A nanobody against a PilZ domain protein

A phenylalanine near the end of a helix stood out at this site, lying against the framework of the starting nanobody. It belonged to the target, a PilZ domain-containing protein from Nitrospirota. All structures and binding outcomes here were computed, not measured.

Target sequence: MGFKRKHSRMDVGRSGQLQRGSLSASCTVLDVSESGMRIESRMFVKTGDSLQLTIDLGRGQALSCTIQPAHVRSPRFGAKITAITVENQERLTQILDERIQRQFSSR

Starting nanobody: QLQLVESGGGLVQAGGSMRLSCAASGFPKYYGMGWHRQAPGKQRELVAKIGAHSTDYDDSVKGRFTISRDNTKNTVYLQMNSLKVEDTAVYYCAALVLRGGDIYEYWGQGTQVTVSS

This is the structural model for those sequences.
Amino acid sequence: MGFKRKHSRMDVGRSGQLQRGSLSASCTVLDVSESGMRIESRMFVKTGDSLQLTIDLGRGQALSCTIQPAHVRSPRFGAKITAITVENQERLTQILDERIQRQFSSR
Amino acid sequence: QLQLVESGGGLVQAGGSMRLSCAASGFPKYYGMGWHRQAPGKQRELVAKIGAHSTDYDDSVKGRFTISRDNTKNTVYLQMNSLKVEDTAVYYCAALVLRGGDIYEYWGQGTQVTVSS
Repeated sequence: MGFKRKHSRMDVGRSGQLQRGSLSASCTVLDVSESGMRIESRMFVKTGDSLQLTIDLGRGQALSCTIQPAHVRSPRFGAKITAITVENQERLTQILDERIQRQFSSR
Repeated sequence: QLQLVESGGGLVQAGGSMRLSCAASGFPKYYGMGWHRQAPGKQRELVAKIGAHSTDYDDSVKGRFTISRDNTKNTVYLQMNSLKVEDTAVYYCAALVLRGGDIYEYWGQGTQVTVSS
């Protein structure tokens, strides 16, 4: 038997950049999961857009992927990852693992 | 349906060894596993945890306990060597599961480890 325990968030959003064709804007990545993200940006987006997202990981490292907005409530939207390289998938896995491992230590 | 099944506990003499197992079923791709213990009259404490790329141990068990993971069986092991009477406790397997941006916590029912001198 297990207990369900909900923990909601990254504590601090990560800085990022959105690009659609020649249009580029800064963003904040508020939350991340294995398949999607919640993002805040001044860029006007609509469901079905294809965006390049770059997330600043610090120390000159970045995570890049292609995303598609699924739920837009300006200035925020939820997005699915639609394309990601093997290298960036590994970086995403490390981010998610660190988030999970932090929750063990908070006990 | 998500389940954790612990096995391997029992009675062992000090200086001996014991291996605990925790089989996970119904879990999604991203989850972390850990072993906790609770001795009589003490708070439950994290003993060891394992993620995709890392392990970590409580200082009291470093060098004596090893956590490992067999992803083909979705099973996590705790190898306990050089056991001390102070290691006597109920050992609990725990899993943290990332789902929909949230983290969910699951626990086994526990297995008793008793170390006699």

Numbering runs sequentially along each chain, without an antibody scheme. The phenylalanine, target F104, met binder H36, L46, K49 and L96. Binder Y30 hydrogen-bonded to target Q89 and T93, while CDR3 ran alongside the target's basic N-terminal segment. Each design was made from the current lead, initially this nanobody.

Design 1. Y106W enlarged a CDR3 aromatic that rested on target G2. Carrying it, the nanobody was predicted to bind about as well as the current lead, which stayed in place. The tryptophan lay against target K4, and binder D102 gained a salt bridge to target R9, apparently for no net benefit.

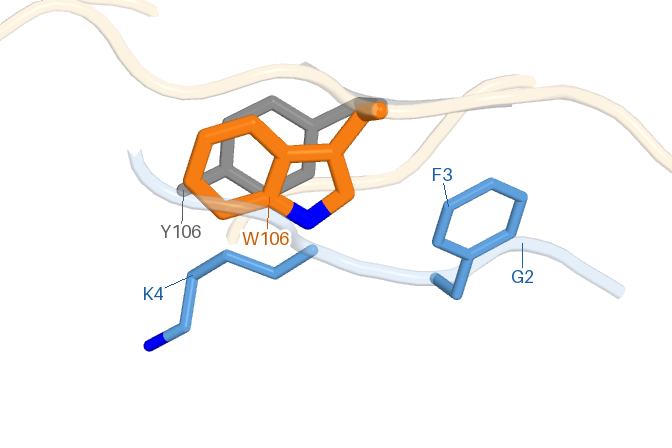
Y106W near target G2, F3 and K4, with the old side chain gray, the new one orange and target residues blue. Dashes in these pictures mark polar contacts in a single prediction; the text counts only contacts that most of the models share.

Design 2. E105W replaced a CDR3 glutamate that formed a salt bridge with target R5. If tested, it was expected to come out behind the current lead. No reliable pose emerged, but an indole cannot balance the arginine's charge, so the lost pairing was a likely cause.

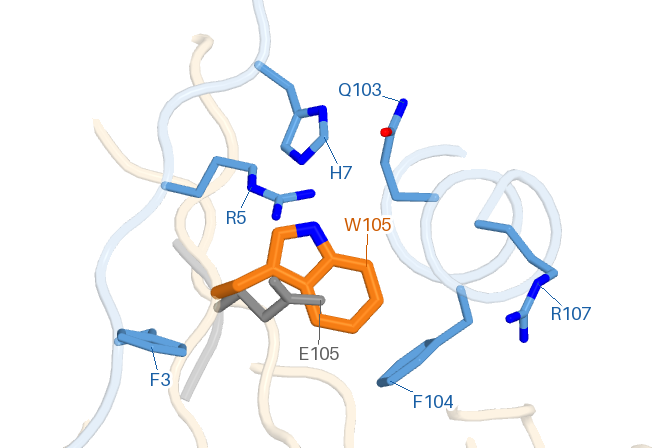
E105W among target F3, R5, Q103 and F104.

Design 3. D102Y removed another CDR3 acid, this one paired with target K6. Compared with the current lead, it was predicted to roughly preserve affinity, and it was not kept. The tyrosine contacted target S8 and R9, and binder G101 and I103 gained backbone hydrogen bonds to target M10 and S8, respectively. These perhaps offset the losses, which included binder E105's salt bridge and G101's bond to target R99.

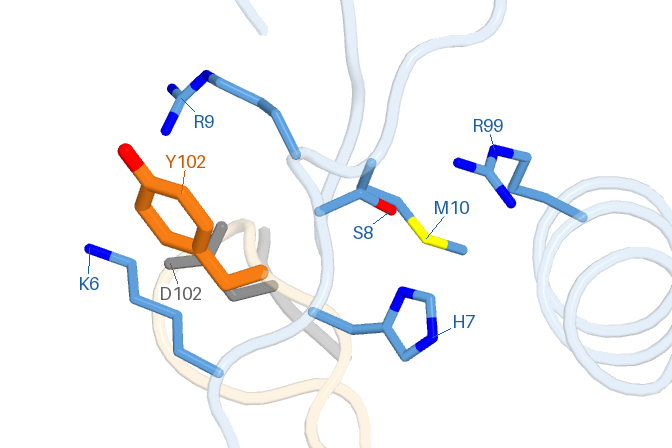
D102Y beside target K6 through M10 and R99.

Design 4. Y31L changed a CDR1 tyrosine that only grazed target I100. Its modelled effect was to lower affinity relative to the current lead. The leucine could not be placed with confidence, and so slight a contact did not explain the loss; the ring may have supported the loop's shape.

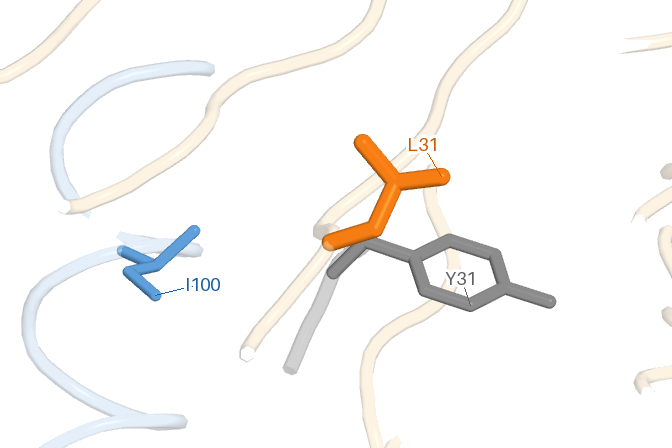
Y31L next to target I100.

Design 5. L96T altered the binder's CDR3 leucine that sat against target I100, Q103 and F104. With threonine in place, the nanobody was predicted to underperform the current lead. Its pose was uncertain, but a shorter, more polar side chain would probably cover this largely hydrophobic helix face less well.

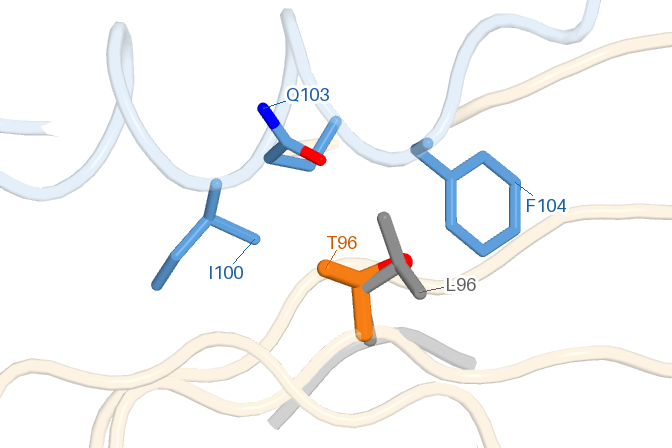
Binder L96T with target I100, Q103 and F104.

Design 6. L98N put an amide where a CDR3 leucine touched the target's L96 and I100. Carrying it, the nanobody was computed to be a weaker binder than the current lead. There was no dependable model of the complex. Asparagine is costly to strip of water, and those aliphatic side chains could offer no hydrogen bonds in return.

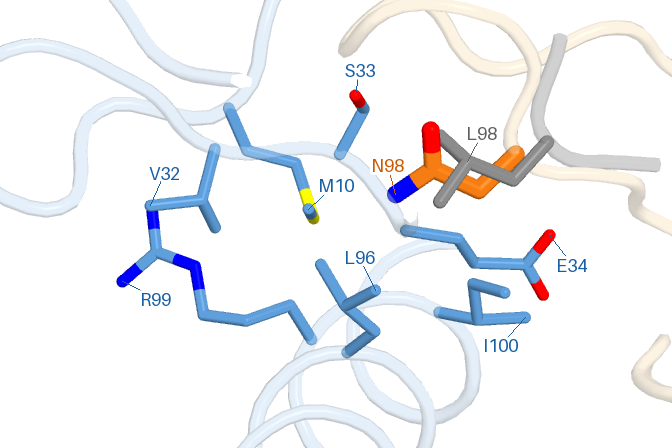
L98N among target M10, L96, R99 and I100.

Design 7. K29I replaced a CDR1 lysine at the fringe of the interface, just brushing target E34. Against the current lead, it was predicted to reduce affinity. The new contacts were unresolved and the old ones said little, although a longer-range attraction to the glutamate may have been lost.

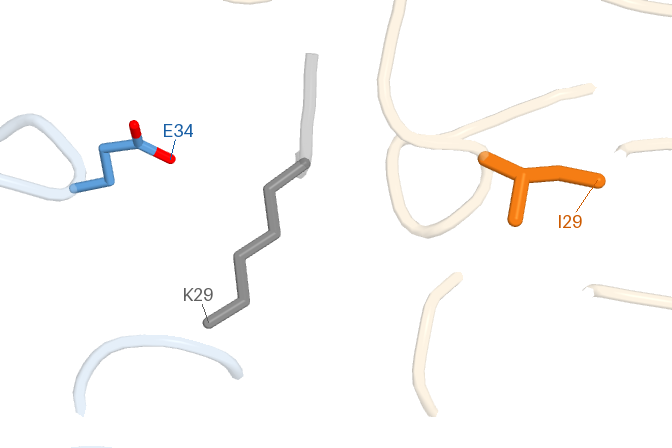
K29I laid onto the earlier design's pose, near target E34.

Design 8. Y104G stripped away the CDR3 ring that leaned on target K4. In a test, it would be expected to trail the current lead. No convincing arrangement was found. Glycine presumably gave up packing along the lysine and loosened the loop as well.

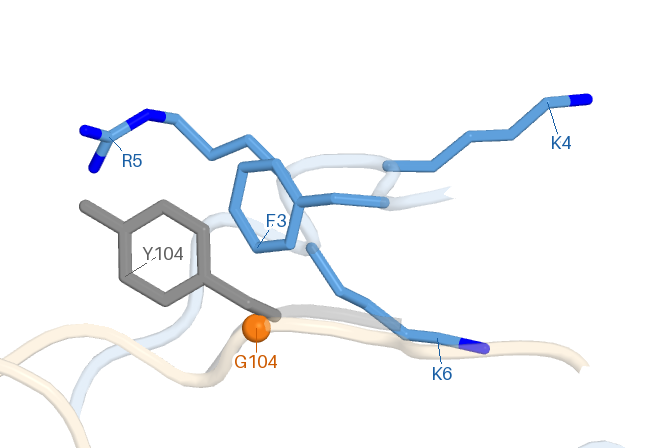
Y104G alongside target F3 through K6.

Design 9. G32S added a small side chain in CDR1, where the glycine lightly touched target I100, Q101 and F104. In the calculations, it lowered affinity from that of the current lead. The pose was unreliable, but there may have been too little room beside the helix even for serine.

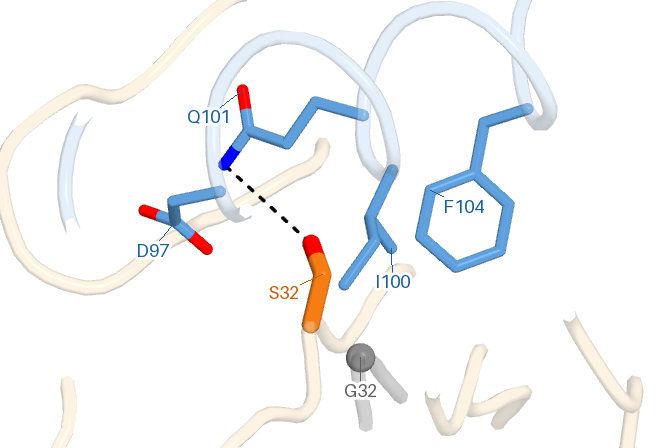
G32S facing target D97, I100, Q101 and F104.

Design 10. D102K reversed the charge of the binder aspartate paired with target K6. With lysine there, predicted binding fell short of the current lead, and the geometry remained unsettled. Since tyrosine had been tolerated, losing the acid seemed an insufficient explanation; repulsion from the target's basic segment was more plausible.

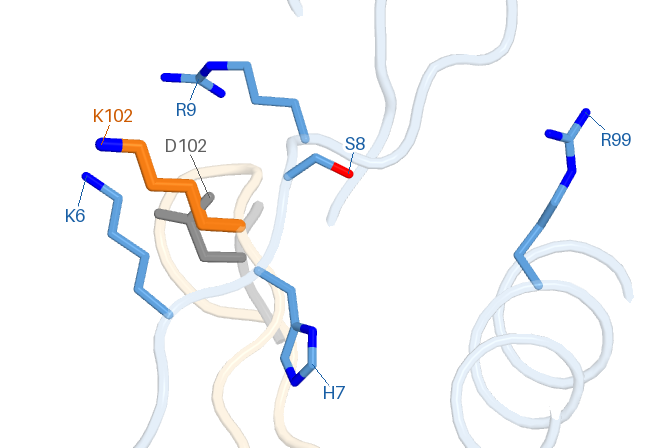
D102K near target K6, R9 and R99.

Design 11. I103R replaced a CDR3 isoleucine that nestled against target H7, R99, I100 and Q103 and shared a backbone hydrogen bond with H7. Carrying arginine, the nanobody was predicted to be weaker than the current lead. No trustworthy pose resulted. A long cation was probably hard to accommodate beside target R99.

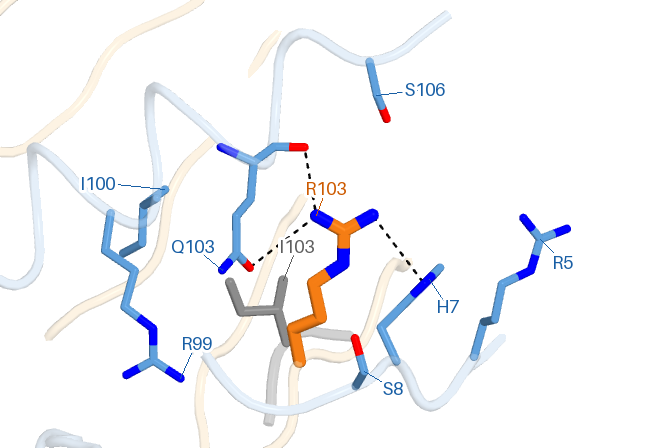
I103R among target H7, R99, I100 and Q103.

Design 12. M33V shortened a CDR1 residue in marginal contact with target F104. If tested, it was expected to finish about level with the current lead, and it was not carried forward. Valine made the same glancing contact, suggesting that neither side chain contributed much directly.

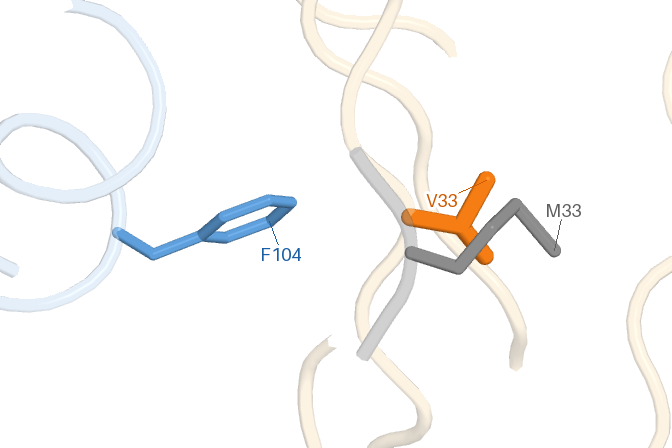
M33V close to target F104.

Design 13. A52R lengthened a CDR2 residue whose backbone hydrogen-bonded to target D97. Compared with the current lead, it was predicted to enhance affinity, and this design took over. Arginine kept the backbone bond and added packing against target T93 and D97. The extra coverage of the helix likely helped, as might a positive charge near the aspartate, though no salt bridge appeared.

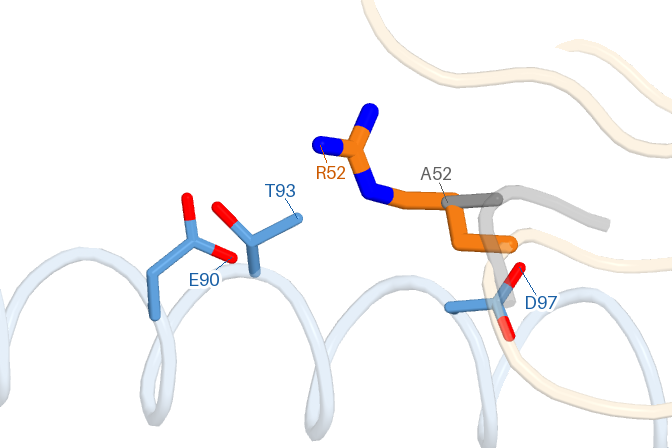
A52R with target E90, T93 and D97.

Design 14. G32F, made with R52 retained, put a ring on the binder glycine that skimmed target I100, Q101 and F104. Its predicted effect was to drop affinity far below that of the current lead. The complex could not be modelled confidently. Taken with the milder loss from serine, this suggested a tight approach to the helix that bulk would obstruct.

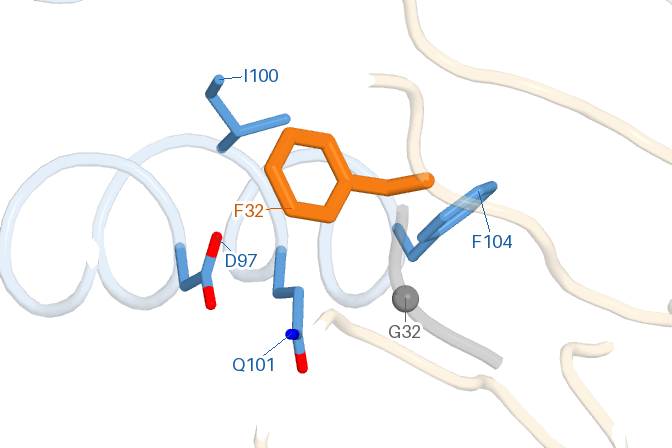
G32F opposite target D97, I100, Q101 and F104.

Design 15. G101Y put a ring on a CDR3 glycine whose backbone hydrogen-bonded to target R99. With it in place, the nanobody was predicted to outperform the current lead, and the mutation was kept. Tyrosine reached target R9, D31, V32, S33, G36 and M37, hydrogen-bonding to the M37 backbone while its own backbone paired with target M10. Binder L98 and I103 also picked up target M10, giving up some helix contact. The gain most likely came from engaging a patch that glycine could not reach.

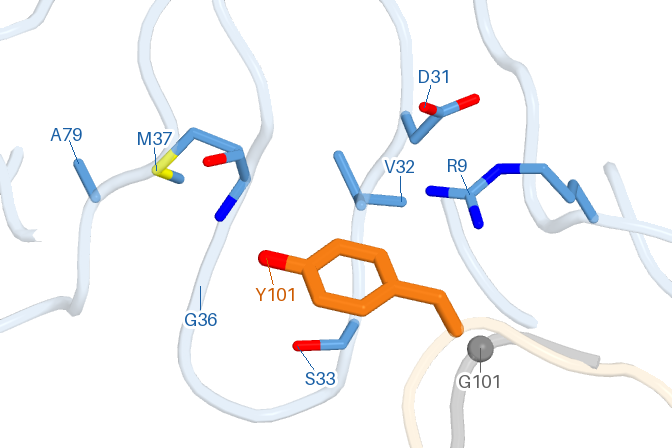
G101Y among target R9, D31, V32, S33, G36 and M37.

Design 16. I103G removed the binder side chain now lying on target M10, R99 and I100, at a position whose backbone paired with target S8. Carrying it, the nanobody was computed to be little different from the current lead, so isoleucine stayed. The glycine backbone bonded to target K6, binder E105 gained a backbone bond to target K4, and binder L98 regained target I100. This rearrangement may have compensated for the lost packing, and it hinted that arginine's earlier problem had been its charge or size.

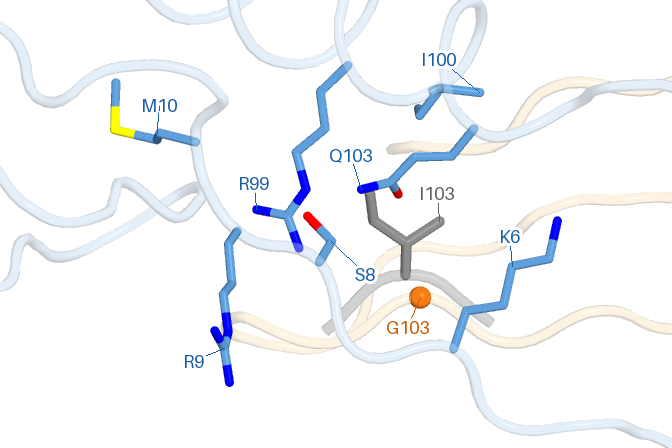
I103G near target K6, S8, M10, R99 and I100.

Design 17. Y101N exchanged the binder tyrosine, spread over the target patch around V32 and M37, for a small amide. If tested, it was expected to fall behind the current lead. Asparagine hydrogen-bonded to target D31 and R99 and touched S33, but these contacts apparently could not replace the ring's broad packing and its bond to target M37.

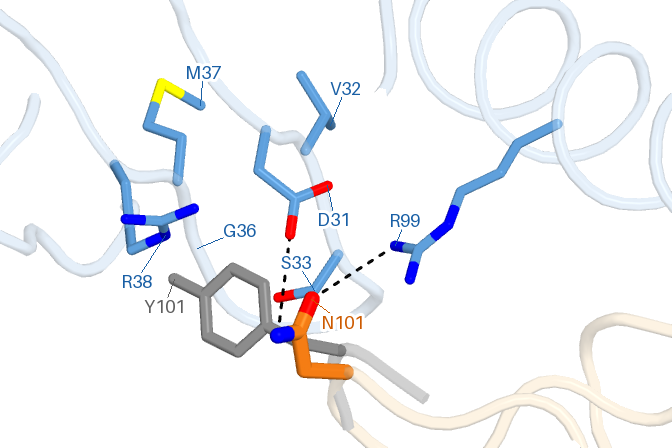
Y101N with target D31, S33, M37 and R99.

Design 18. K49H changed a CDR2 lysine that lay against target F104 and hydrogen-bonded to target S105 and the backbone of Q101. Relative to the current lead, it was predicted to enhance affinity, and it was carried forward with R52 and Y101. Histidine kept the F104 contact and both packed against and hydrogen-bonded to target Q101. A compact polar ring may have fitted the helix better than a flexible lysine. Contacts also shifted elsewhere, including a regained bond from binder Y30 to target Q89, so the cause need not have been purely local.

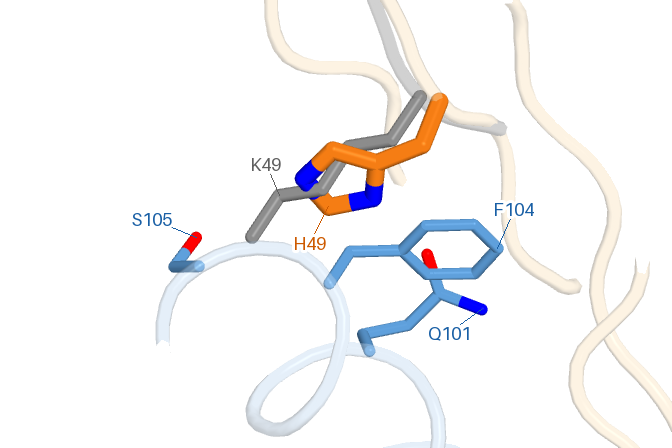
K49H beside target Q101, F104 and S105.

Design 19. Y101Q substituted a longer amide for the binder tyrosine, which now covered target D31 to S33 and G36 to R38 and still bonded to the M37 backbone. In the prediction, it lowered affinity sharply from that of the current lead. Glutamine retained only contact with target D31 and the backbone bond to target R99. As with asparagine, an amide seemed a poor substitute for the aromatic surface.

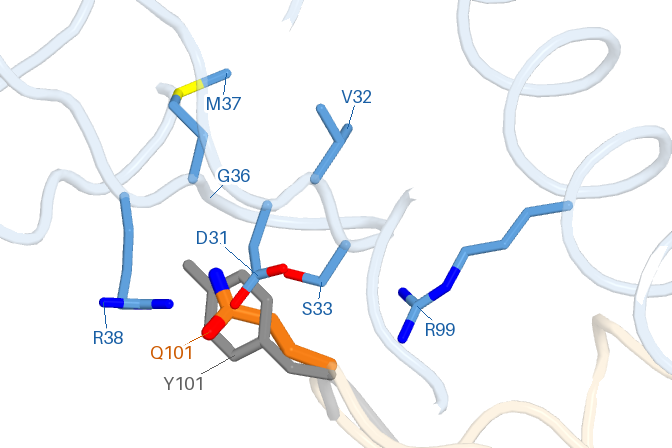
Y101Q near target D31, M37, R38 and R99.

The best overall was design 18, carrying K49H+A52R+G101Y. It was predicted to bind far better than the starting nanobody, with a confidently modelled interface.

Final nanobody: QLQLVESGGGLVQAGGSMRLSCAASGFPKYYGMGWHRQAPGKQRELVAHIGRHSTDYDDSVKGRFTISRDNTKNTVYLQMNSLKVEDTAVYYCAALVLRGYDIYEYWGQGTQVTVSS

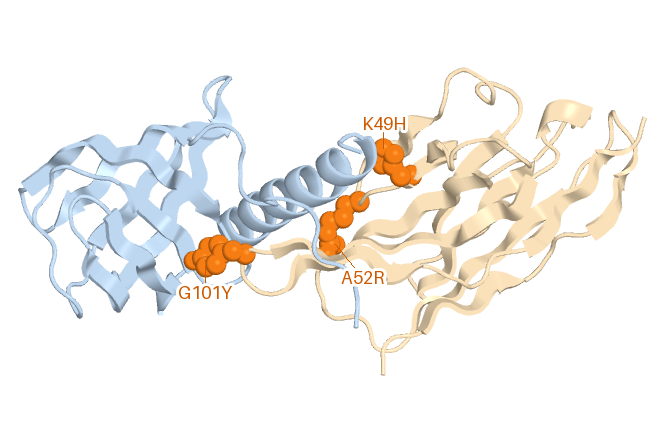
The whole final complex, with the target pale blue, the binder pale orange and the side chains from K49H+A52R+G101Y as orange spheres.

Along the target's helix, the predictions favored binder leucines at 96 and 98 against the hydrophobic face, histidine at 49 beside target Q101 and F104, and arginine at 52 over target T93 and D97. Binder Y30, H36 and L46 also contacted this helix but were never varied. At binder position 101, they favored tyrosine, which could both cover the patch around target V32 and M37 and hydrogen-bond to its backbone. Against the basic N-terminal segment, they favored keeping the binder's aromatic Y104 and acidic E105.

The predictions argued against adding a side chain at binder G32, putting polar residues in place of those leucines, using amides at 101, or introducing positive charge at 102 or 103. Binder K29 and Y31 were also better retained, for less clear reasons. There was some latitude in the binder at M33V, D102Y, I103G and Y106W, each of which left predicted affinity about where it had been.